Fitting a two-helix minibinder to KaiA

A binder at this site has to cover a greasy helical surface while finding partners for the acidic and basic side chains along its edges. The target is KaiA, a circadian clock oscillator protein from Cylindrospermopsis. All structures and outcomes described here are computed, with each effect judged at the predicted interface, and none is measured.

Target sequence: MTDGERQELLKKLKLDYGRILLNYFSVDQNLKTTIDQFISTLFCANIPVPQVIEIHMELIDEFSKQLKLEGRSDETLLDYRLTLIDVLANLCEVYRCSTSRIT

Starting minibinder: NEKYKKILLRIAKRGFKYFDTIFKILGPHEEREEEEAEGASEEEKEEVKKKNKKHRFFLQDAFKALLEKVKKYIKN

Folding the sequences together gives this model.
């Protein structure tokens, strides 16, 4: 994968992850498929966990700045850390299942 | 509130199941980035280490917050 292709993939991942964060606690959203697709992309492209954390931090920073400009509280952004844990746990589950299927 | 509680408990169950694995995966990636910076200036090396430390602390704080929230719901 070229540096250009990697940067385009990271932009797509950041966009997709942002959508997951914004909708995670919504009552009306079925995010399972969206999260599964995101995890599959992370796994298949060998995206390292530190990169996922960096994407998360970038998005939180951007959301916080936008909320501040709108005069709104950013306390709900603290719950997005729970979404990060869910994503990373799902990624570990995919790793485990991939290993188990070999045997 | 009931939906939030269900989501929180699901995340806790899966997150703590994979807690050790998540941090074990983190270590090799941090080592690779630090090795790639080995030919860099002292300032660049220090920035990589600082970034890796920041990621680790952020994740530790996230798990700490999860635990505190779960404790609150168990007591209620």
């Amino acid at each position: 994968m070229t540096d250009g292709e990697r940067q385009e993939l990271l932009k797509k991942l950041k966009l997709d992850y942002g959508r997951i964060l914004l909708n995670y606690f919504s009552v009306d959203q079925n995010l399972k498929t969206t999260i599964d697709q995101f995890i599959s992309t992370l796994f298949c492209a060998n995206i390292p966990v530190p990169q996922v954390i960096e994407i998360h931090m970038e998005l939180i920073d951007e959301f916080s700045k936008q909320l501040k400009l709108e005069g709104r509280s950013d306390e709900t952004l603290l719950d997005y850390r729970l979404t990060l844990i869910d994503v990373l746990a799902n990624l570990c589950e995919v790793y485990r299942c991939s290993t188990s299927r070999i045997t | 509130n009931e939906k939030y509680k269900k989501i929180l408990l699901r995340i806790a169950k899966r997150g703590f199941k994979y807690f050790d694995t998540i941090f074990k995966i983190l270590g090799p990636h941090e080592e690779r980035e630090e090795e790639e910076a080995e030919g860099a200036s002292e300032e660049e090396k220090e920035e990589v280490k600082k970034k890796n430390k920041k990621h680790r602390f952020f994740l530790q704080d996230a798990f700490k917050a999860l635990l505190e929230k779960v404790k609150k719901y168990i007591k209620n």

In the starting model, the binder's Ile11, Ile22, Leu59, Phe63 and Leu66 cover a nonpolar strip formed by KaiA's Leu82, Ile85 and Leu88. Alongside it, the binder's Arg10 and Lys69 form salt bridges with KaiA's Asp86 and Asp79, respectively. Each step makes substitutions in the working design, the best binder so far, and is compared with it.

The first step, p.Thr21Leu with p.His55Tyr, is predicted to be neutral. Leu21, in helix 1, rests on KaiA's Cys92 as threonine did. In helix 2, Tyr55 keeps histidine's hydrogen bond to the target's Glu54 and its packing against Pro50, Ile53 and Met57. The new residues largely repeat the old jobs, and neither is kept.

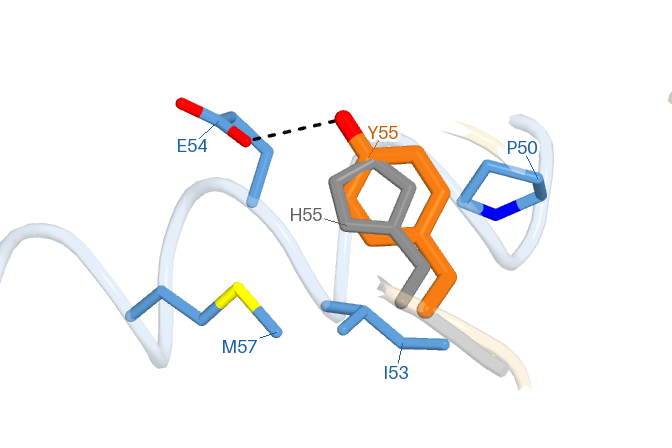
The p.His55Tyr site near KaiA's Pro50, Ile53, Glu54 and Met57, with the old side chain gray, the new one orange and target residues blue. These views use one predicted model apiece and draw its polar contacts as dashes; the description keeps to bonds found in a majority of the models.

With p.Lys3His and p.Ala65Tyr, the modelled interaction gets stronger. Lys3, at the start of helix 1, only grazed a target loop, whereas His3 hydrogen-bonds to the backbone of KaiA's Phe25 and Ser26 and leans on Val27. In helix 2, Ala65 hardly reached the target's Arg81; Tyr65 spreads over Leu78, Asp79, Arg81 and Leu82 and hydrogen-bonds to Asp79. Either could outweigh the loss of the salt bridge from the binder's Lys69, and both enter the working design.

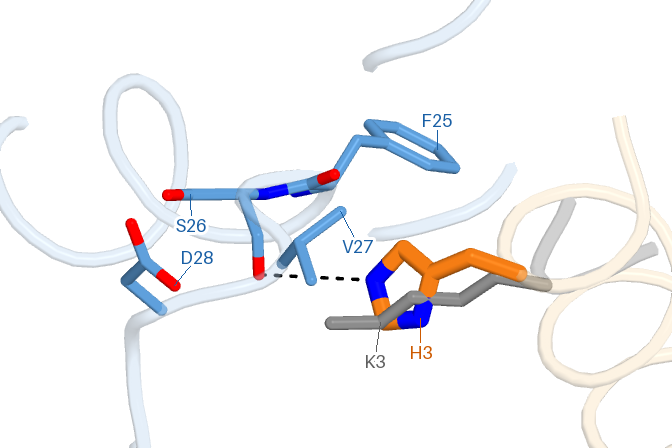
The p.Lys3His site beside KaiA's Phe25, Ser26, Val27 and Asp28.

Combining p.Tyr4Met with p.Lys69His is predicted to be deleterious. The binder's Tyr4 lay against KaiA's Phe25 and hydrogen-bonded to Asp79. Methionine keeps the Phe25 contact but has no hydroxyl to offer the carboxylate. Position 69 remains marginal with either residue, so the loss at position 4 is the likelier cause. The pair is discarded.

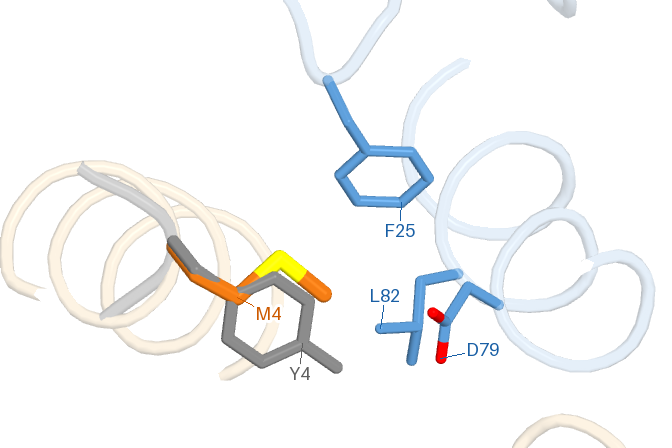
The p.Tyr4Met site with KaiA's Phe25, Asp79 and Leu82.

The substitutions p.Lys51Glu and p.Leu66Tyr are predicted to be severely damaging, and are dropped. Glu51 puts a negative charge near KaiA's Glu54, which lysine only brushed. Tyr66 touches the target's Leu82 and Ile85 as leucine did, but the binder's neighboring Ile11 loses Tyr24 and Ile85. Both charge repulsion and crowding by the ring are plausible causes.

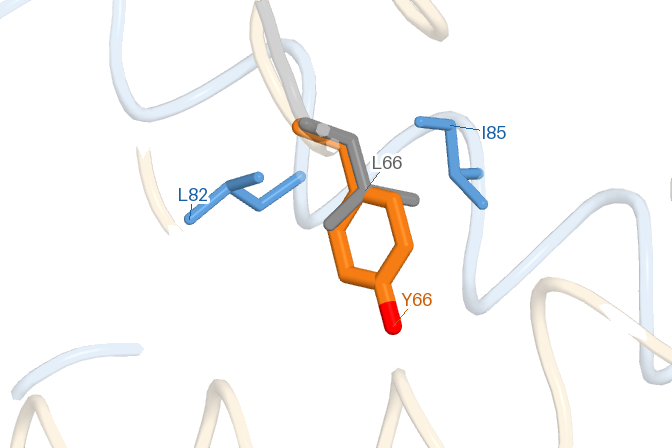
The p.Leu66Tyr site against KaiA's Leu82 and Ile85.

After p.Leu66Phe and p.Lys69Glu, the modelled interaction gets much weaker. Phe66 still meets KaiA's Leu82 and Ile85, while Glu69 gives up lysine's faint contact with Asp79. The binder's Tyr4 also loses hold of Asp79, and His3 loses its hydrogen bond to the Phe25 backbone. A ring at position 66 may displace the adjacent helix, although the added acid could contribute. Neither is retained.

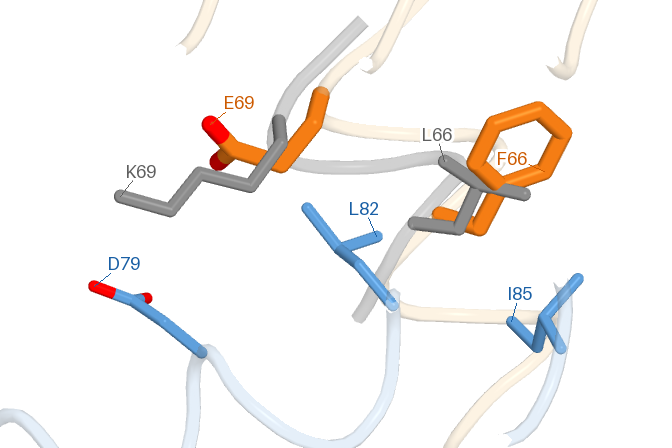
The p.Leu66Phe and p.Lys69Glu sites with KaiA's Asp79, Leu82 and Ile85.

The pair p.Ile7Gln and p.Glu30Arg is predicted to be tolerated. Gln7 preserves isoleucine's packing on KaiA's Tyr24 and Phe25, and its amide adds a hydrogen bond to the Tyr24 backbone. Arg30 just reaches the target's Pro50, where glutamate had no lasting contact. Losses elsewhere, including a backbone hydrogen bond from the binder's His3, may cancel these gains. The working design is unchanged.

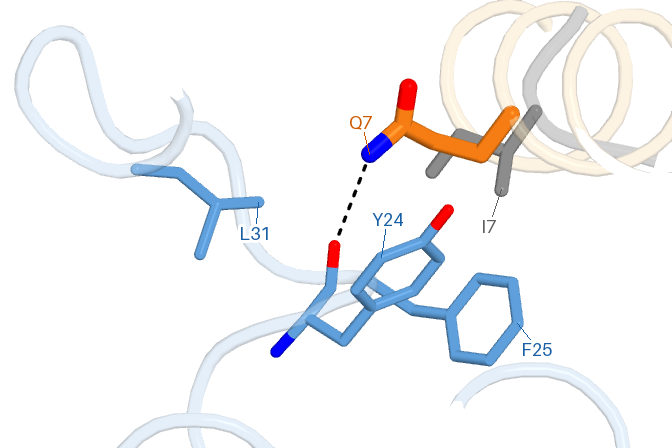
The p.Ile7Gln site near KaiA's Tyr24, Phe25 and Leu31.

Introducing p.Tyr4Thr and p.Phe63Met makes the modelled interaction weaker, so both are set aside. Met63 takes over phenylalanine's contact with KaiA's Ile85, but the short Thr4 holds neither Phe25 nor Asp79. Together with the methionine result, this suggests that position 4 needs tyrosine's reach and hydroxyl, though neither replacement is tested alone.

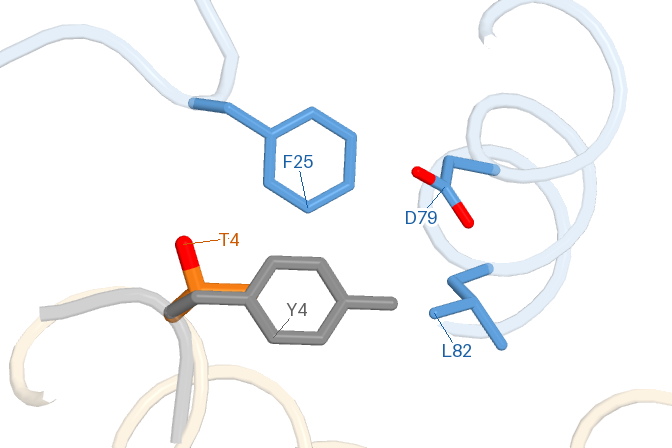
The p.Tyr4Thr site with KaiA's Phe25, Asp79 and Leu82.

Next, p.Arg14Leu with p.Ile25Gln is predicted to be neutral and is not adopted. The binder's Leu14 trades arginine's hydrogen bond to KaiA's Asn90 for packing on Ala89 and Asn90. Its Gln25 lies against the target's Val49 and Tyr95, as isoleucine did, which suggests that this end of helix 1 can accommodate a polar group.

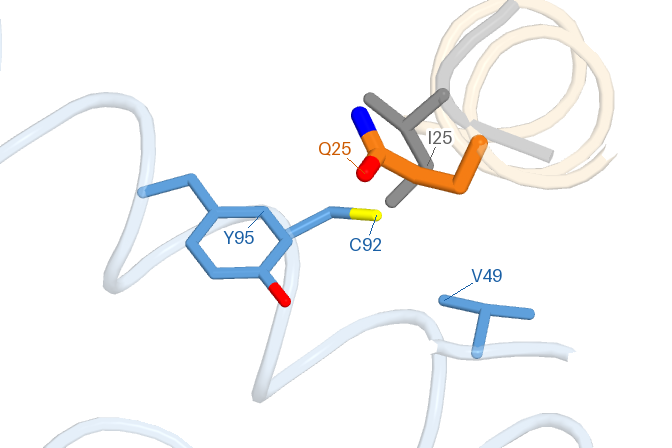
The p.Ile25Gln site among KaiA's Val49, Cys92 and Tyr95.

For p.Ile25Met and p.Leu66Ile, the modelled interaction is about as strong as before. The flexible Met25 adds KaiA's Cys92 to its contacts with Val49 and Tyr95, and Ile66 stays on Leu82 and Ile85. Set beside the tyrosine and phenylalanine results, this suggests that position 66 prefers a leucine-sized aliphatic group to a ring. Neither substitution goes forward.

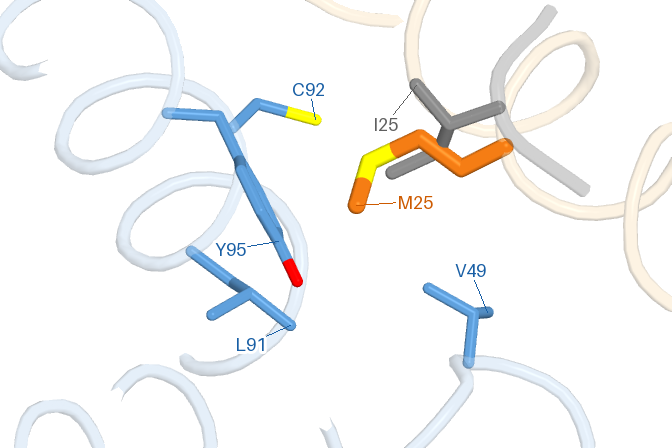
The p.Ile25Met site among KaiA's Val49, Leu91, Cys92 and Tyr95.

Together, p.His29Arg and p.Asp61Asn are predicted to be tolerated. The binder's His29 sat against KaiA's Pro48, Val49 and Pro50, whereas Arg29 finds no stable partner. Asn61, like aspartate, only skims the target's Arg81. The contacts do not clearly explain why the lost packing costs so little, and the working design stays as it is.

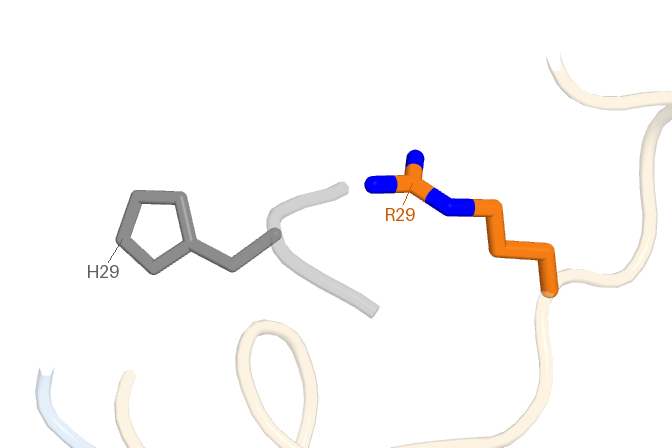
The p.His29Arg site, with the old binder laid onto the new pose and no target residue close enough to draw.

The combination of p.His29Gln and p.Lys54Arg is predicted to be beneficial. Gln29 keeps histidine's packing on KaiA's Pro48, Val49 and Pro50, and its amide adds a hydrogen bond to the Val49 backbone. The binder's Arg54 loses lysine's contact with the target's Met57 in this model. Glutamine therefore seems the likelier source of the gain, but the two are untested apart and both are carried forward.

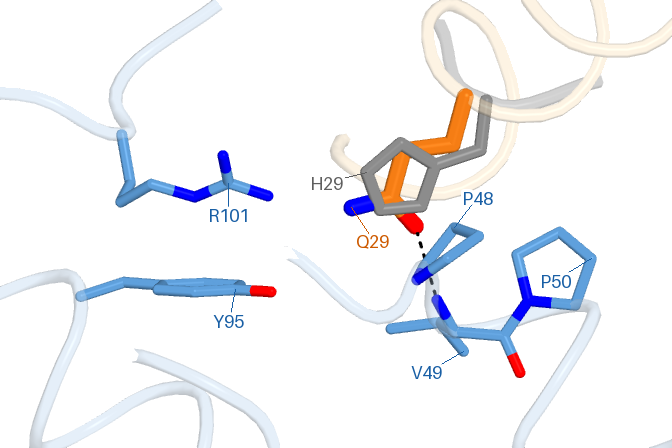
The p.His29Gln site near KaiA's Pro48, Val49, Pro50 and Tyr95.

When p.His3Thr accompanies p.Ile22Tyr, the modelled interaction gets far weaker. Thr3 abandons the target loop that histidine held. The binder's Ile22 fitted against KaiA's Leu88 and Cys92, but the bulkier Tyr22 touches Val49 instead, perhaps because it cannot fit the same space. The binder's Tyr18 also loses its hydrogen bond to Glu93. With helix 1 disturbed at separate points, the blame cannot be assigned, and both substitutions are rejected.

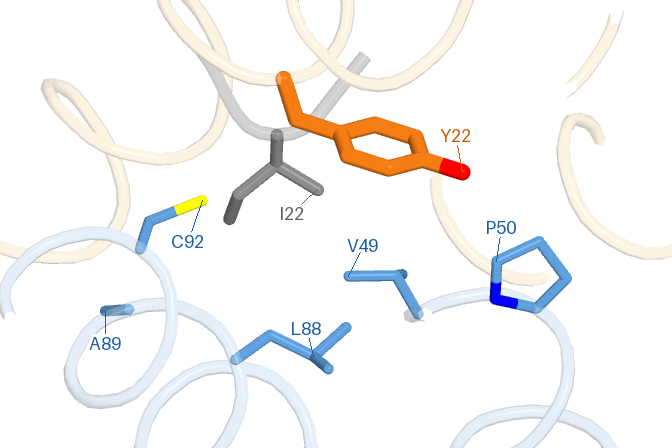
The p.Ile22Tyr site with KaiA's Val49, Pro50, Leu88, Ala89 and Cys92.

A step with p.Phe58Val and p.Tyr65Glu is predicted to be neutral. Phe58 spanned KaiA's His56, Met57, Arg81 and Leu84, while the smaller valine touches Ile53 and Met57. Glu65 gives up tyrosine's broad packing and its hydrogen bond to Asp79, but forms a salt bridge with the target's Arg81, as the binder's Asp61 now does too. Charge pairing may compensate for the lost surface. The working design keeps both aromatic residues.

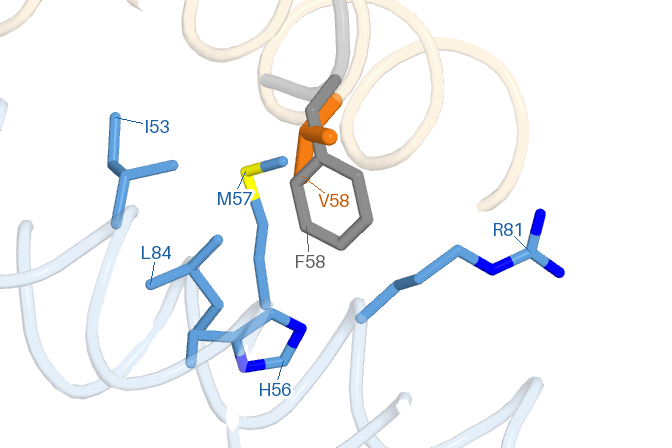
The p.Phe58Val site among KaiA's Ile53, His56, Met57, Arg81 and Leu84.

Pairing p.Ile11Val with p.His55Thr is predicted to be advantageous, and both join the working design. Val11 lets go of KaiA's Tyr24 but stays on Leu82, Ile85 and Asp86. Thr55 remains against the target's Ile53 and Glu54, without histidine's hydrogen bond or Pro50 contact. These losses do not explain the gain directly. Smaller side chains may let the helices settle better, since the binder's Leu8 now reaches Leu82 and its Phe58 reaches Ile53.

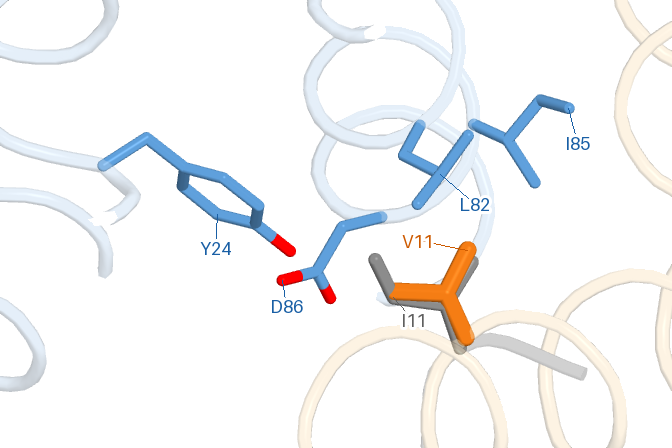
The p.Ile11Val site with KaiA's Tyr24, Leu82, Ile85 and Asp86.

Under p.Leu8Val and p.Ala62Ser, the modelled interaction holds steady. Val8 maintains leucine's contact with KaiA's Leu82. Ser62 keeps alanine's packing on the target's Arg81 and Ile85 and adds a hydrogen bond to Arg81, whose benefit may be offset by the cost of stripping water from the hydroxyl. The pair is not taken up.

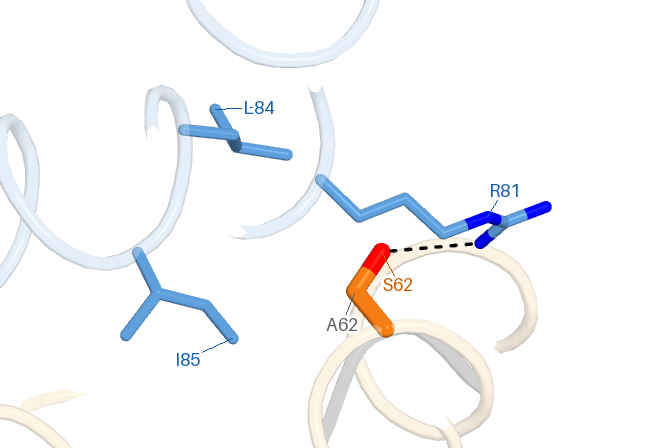
The p.Ala62Ser site beside KaiA's Arg81, Leu84 and Ile85.

Making p.Leu26Phe and p.Tyr65Arg is predicted to be strongly deleterious. Phe26 adds KaiA's Ile53 to leucine's contacts with Val49 and Pro50. Arg65 loses tyrosine's contacts with the target's Leu78, Asp79 and Leu82 and brings a positive charge close to Arg81, while the binder's Ala62 and Leu66 slip off Ile85 and Leu82, respectively. Since glutamate at position 65 was tolerated, repulsion is a likely cause, though Phe26 may share responsibility. Neither is kept.

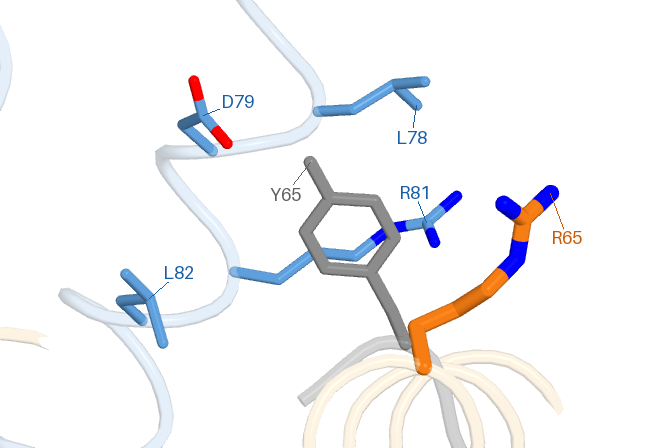
The p.Tyr65Arg site with KaiA's Leu78, Asp79, Arg81 and Leu82.

The best design overall carries p.Lys3His, p.Ile11Val, p.His29Gln, p.Lys54Arg, p.His55Thr and p.Ala65Tyr. Its modelled interaction is far stronger than that of the starting binder, and its interface is predicted with confidence.

Final minibinder: NEHYKKILLRVAKRGFKYFDTIFKILGPQEEREEEEAEGASEEEKEEVKKKNKRTRFFLQDAFKYLLEKVKKYIKN

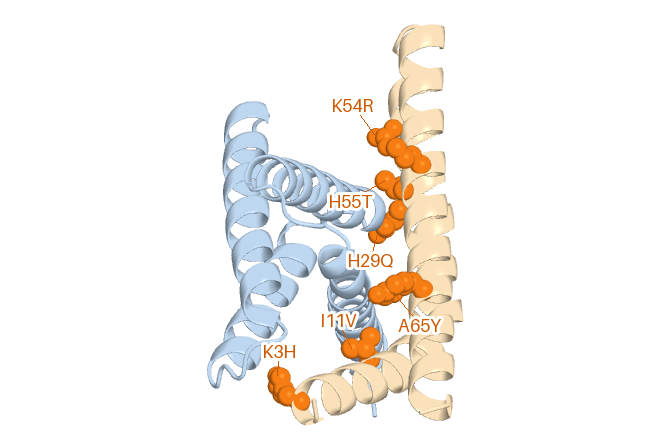
The whole final complex, with KaiA pale blue, the binder pale orange and side chains that differ from the start shown as orange spheres.

The predictions favor a compact nonpolar center over KaiA's Leu82, Ile85 and Leu88, supplied by the binder's Val11, Ile22, Leu59 and Leu66 with support from Phe63. Around it, they favor side chains that both pack and hydrogen-bond: the binder's His3 and Gln29 against target backbone at opposite ends of the site, and its Tyr4 and Tyr65 at KaiA's Asp79. A small threonine suits binder position 55, while Arg10 and Tyr18 remain paired with the target's Asp86 and Glu93.

The predictions argue against aromatic rings at binder positions 22 and 66, against giving up Tyr4 or shortening His3, and against like charges facing KaiA's Arg81 or Glu54. Because every substitution is made with a partner, each of these preferences is an inference from paired changes.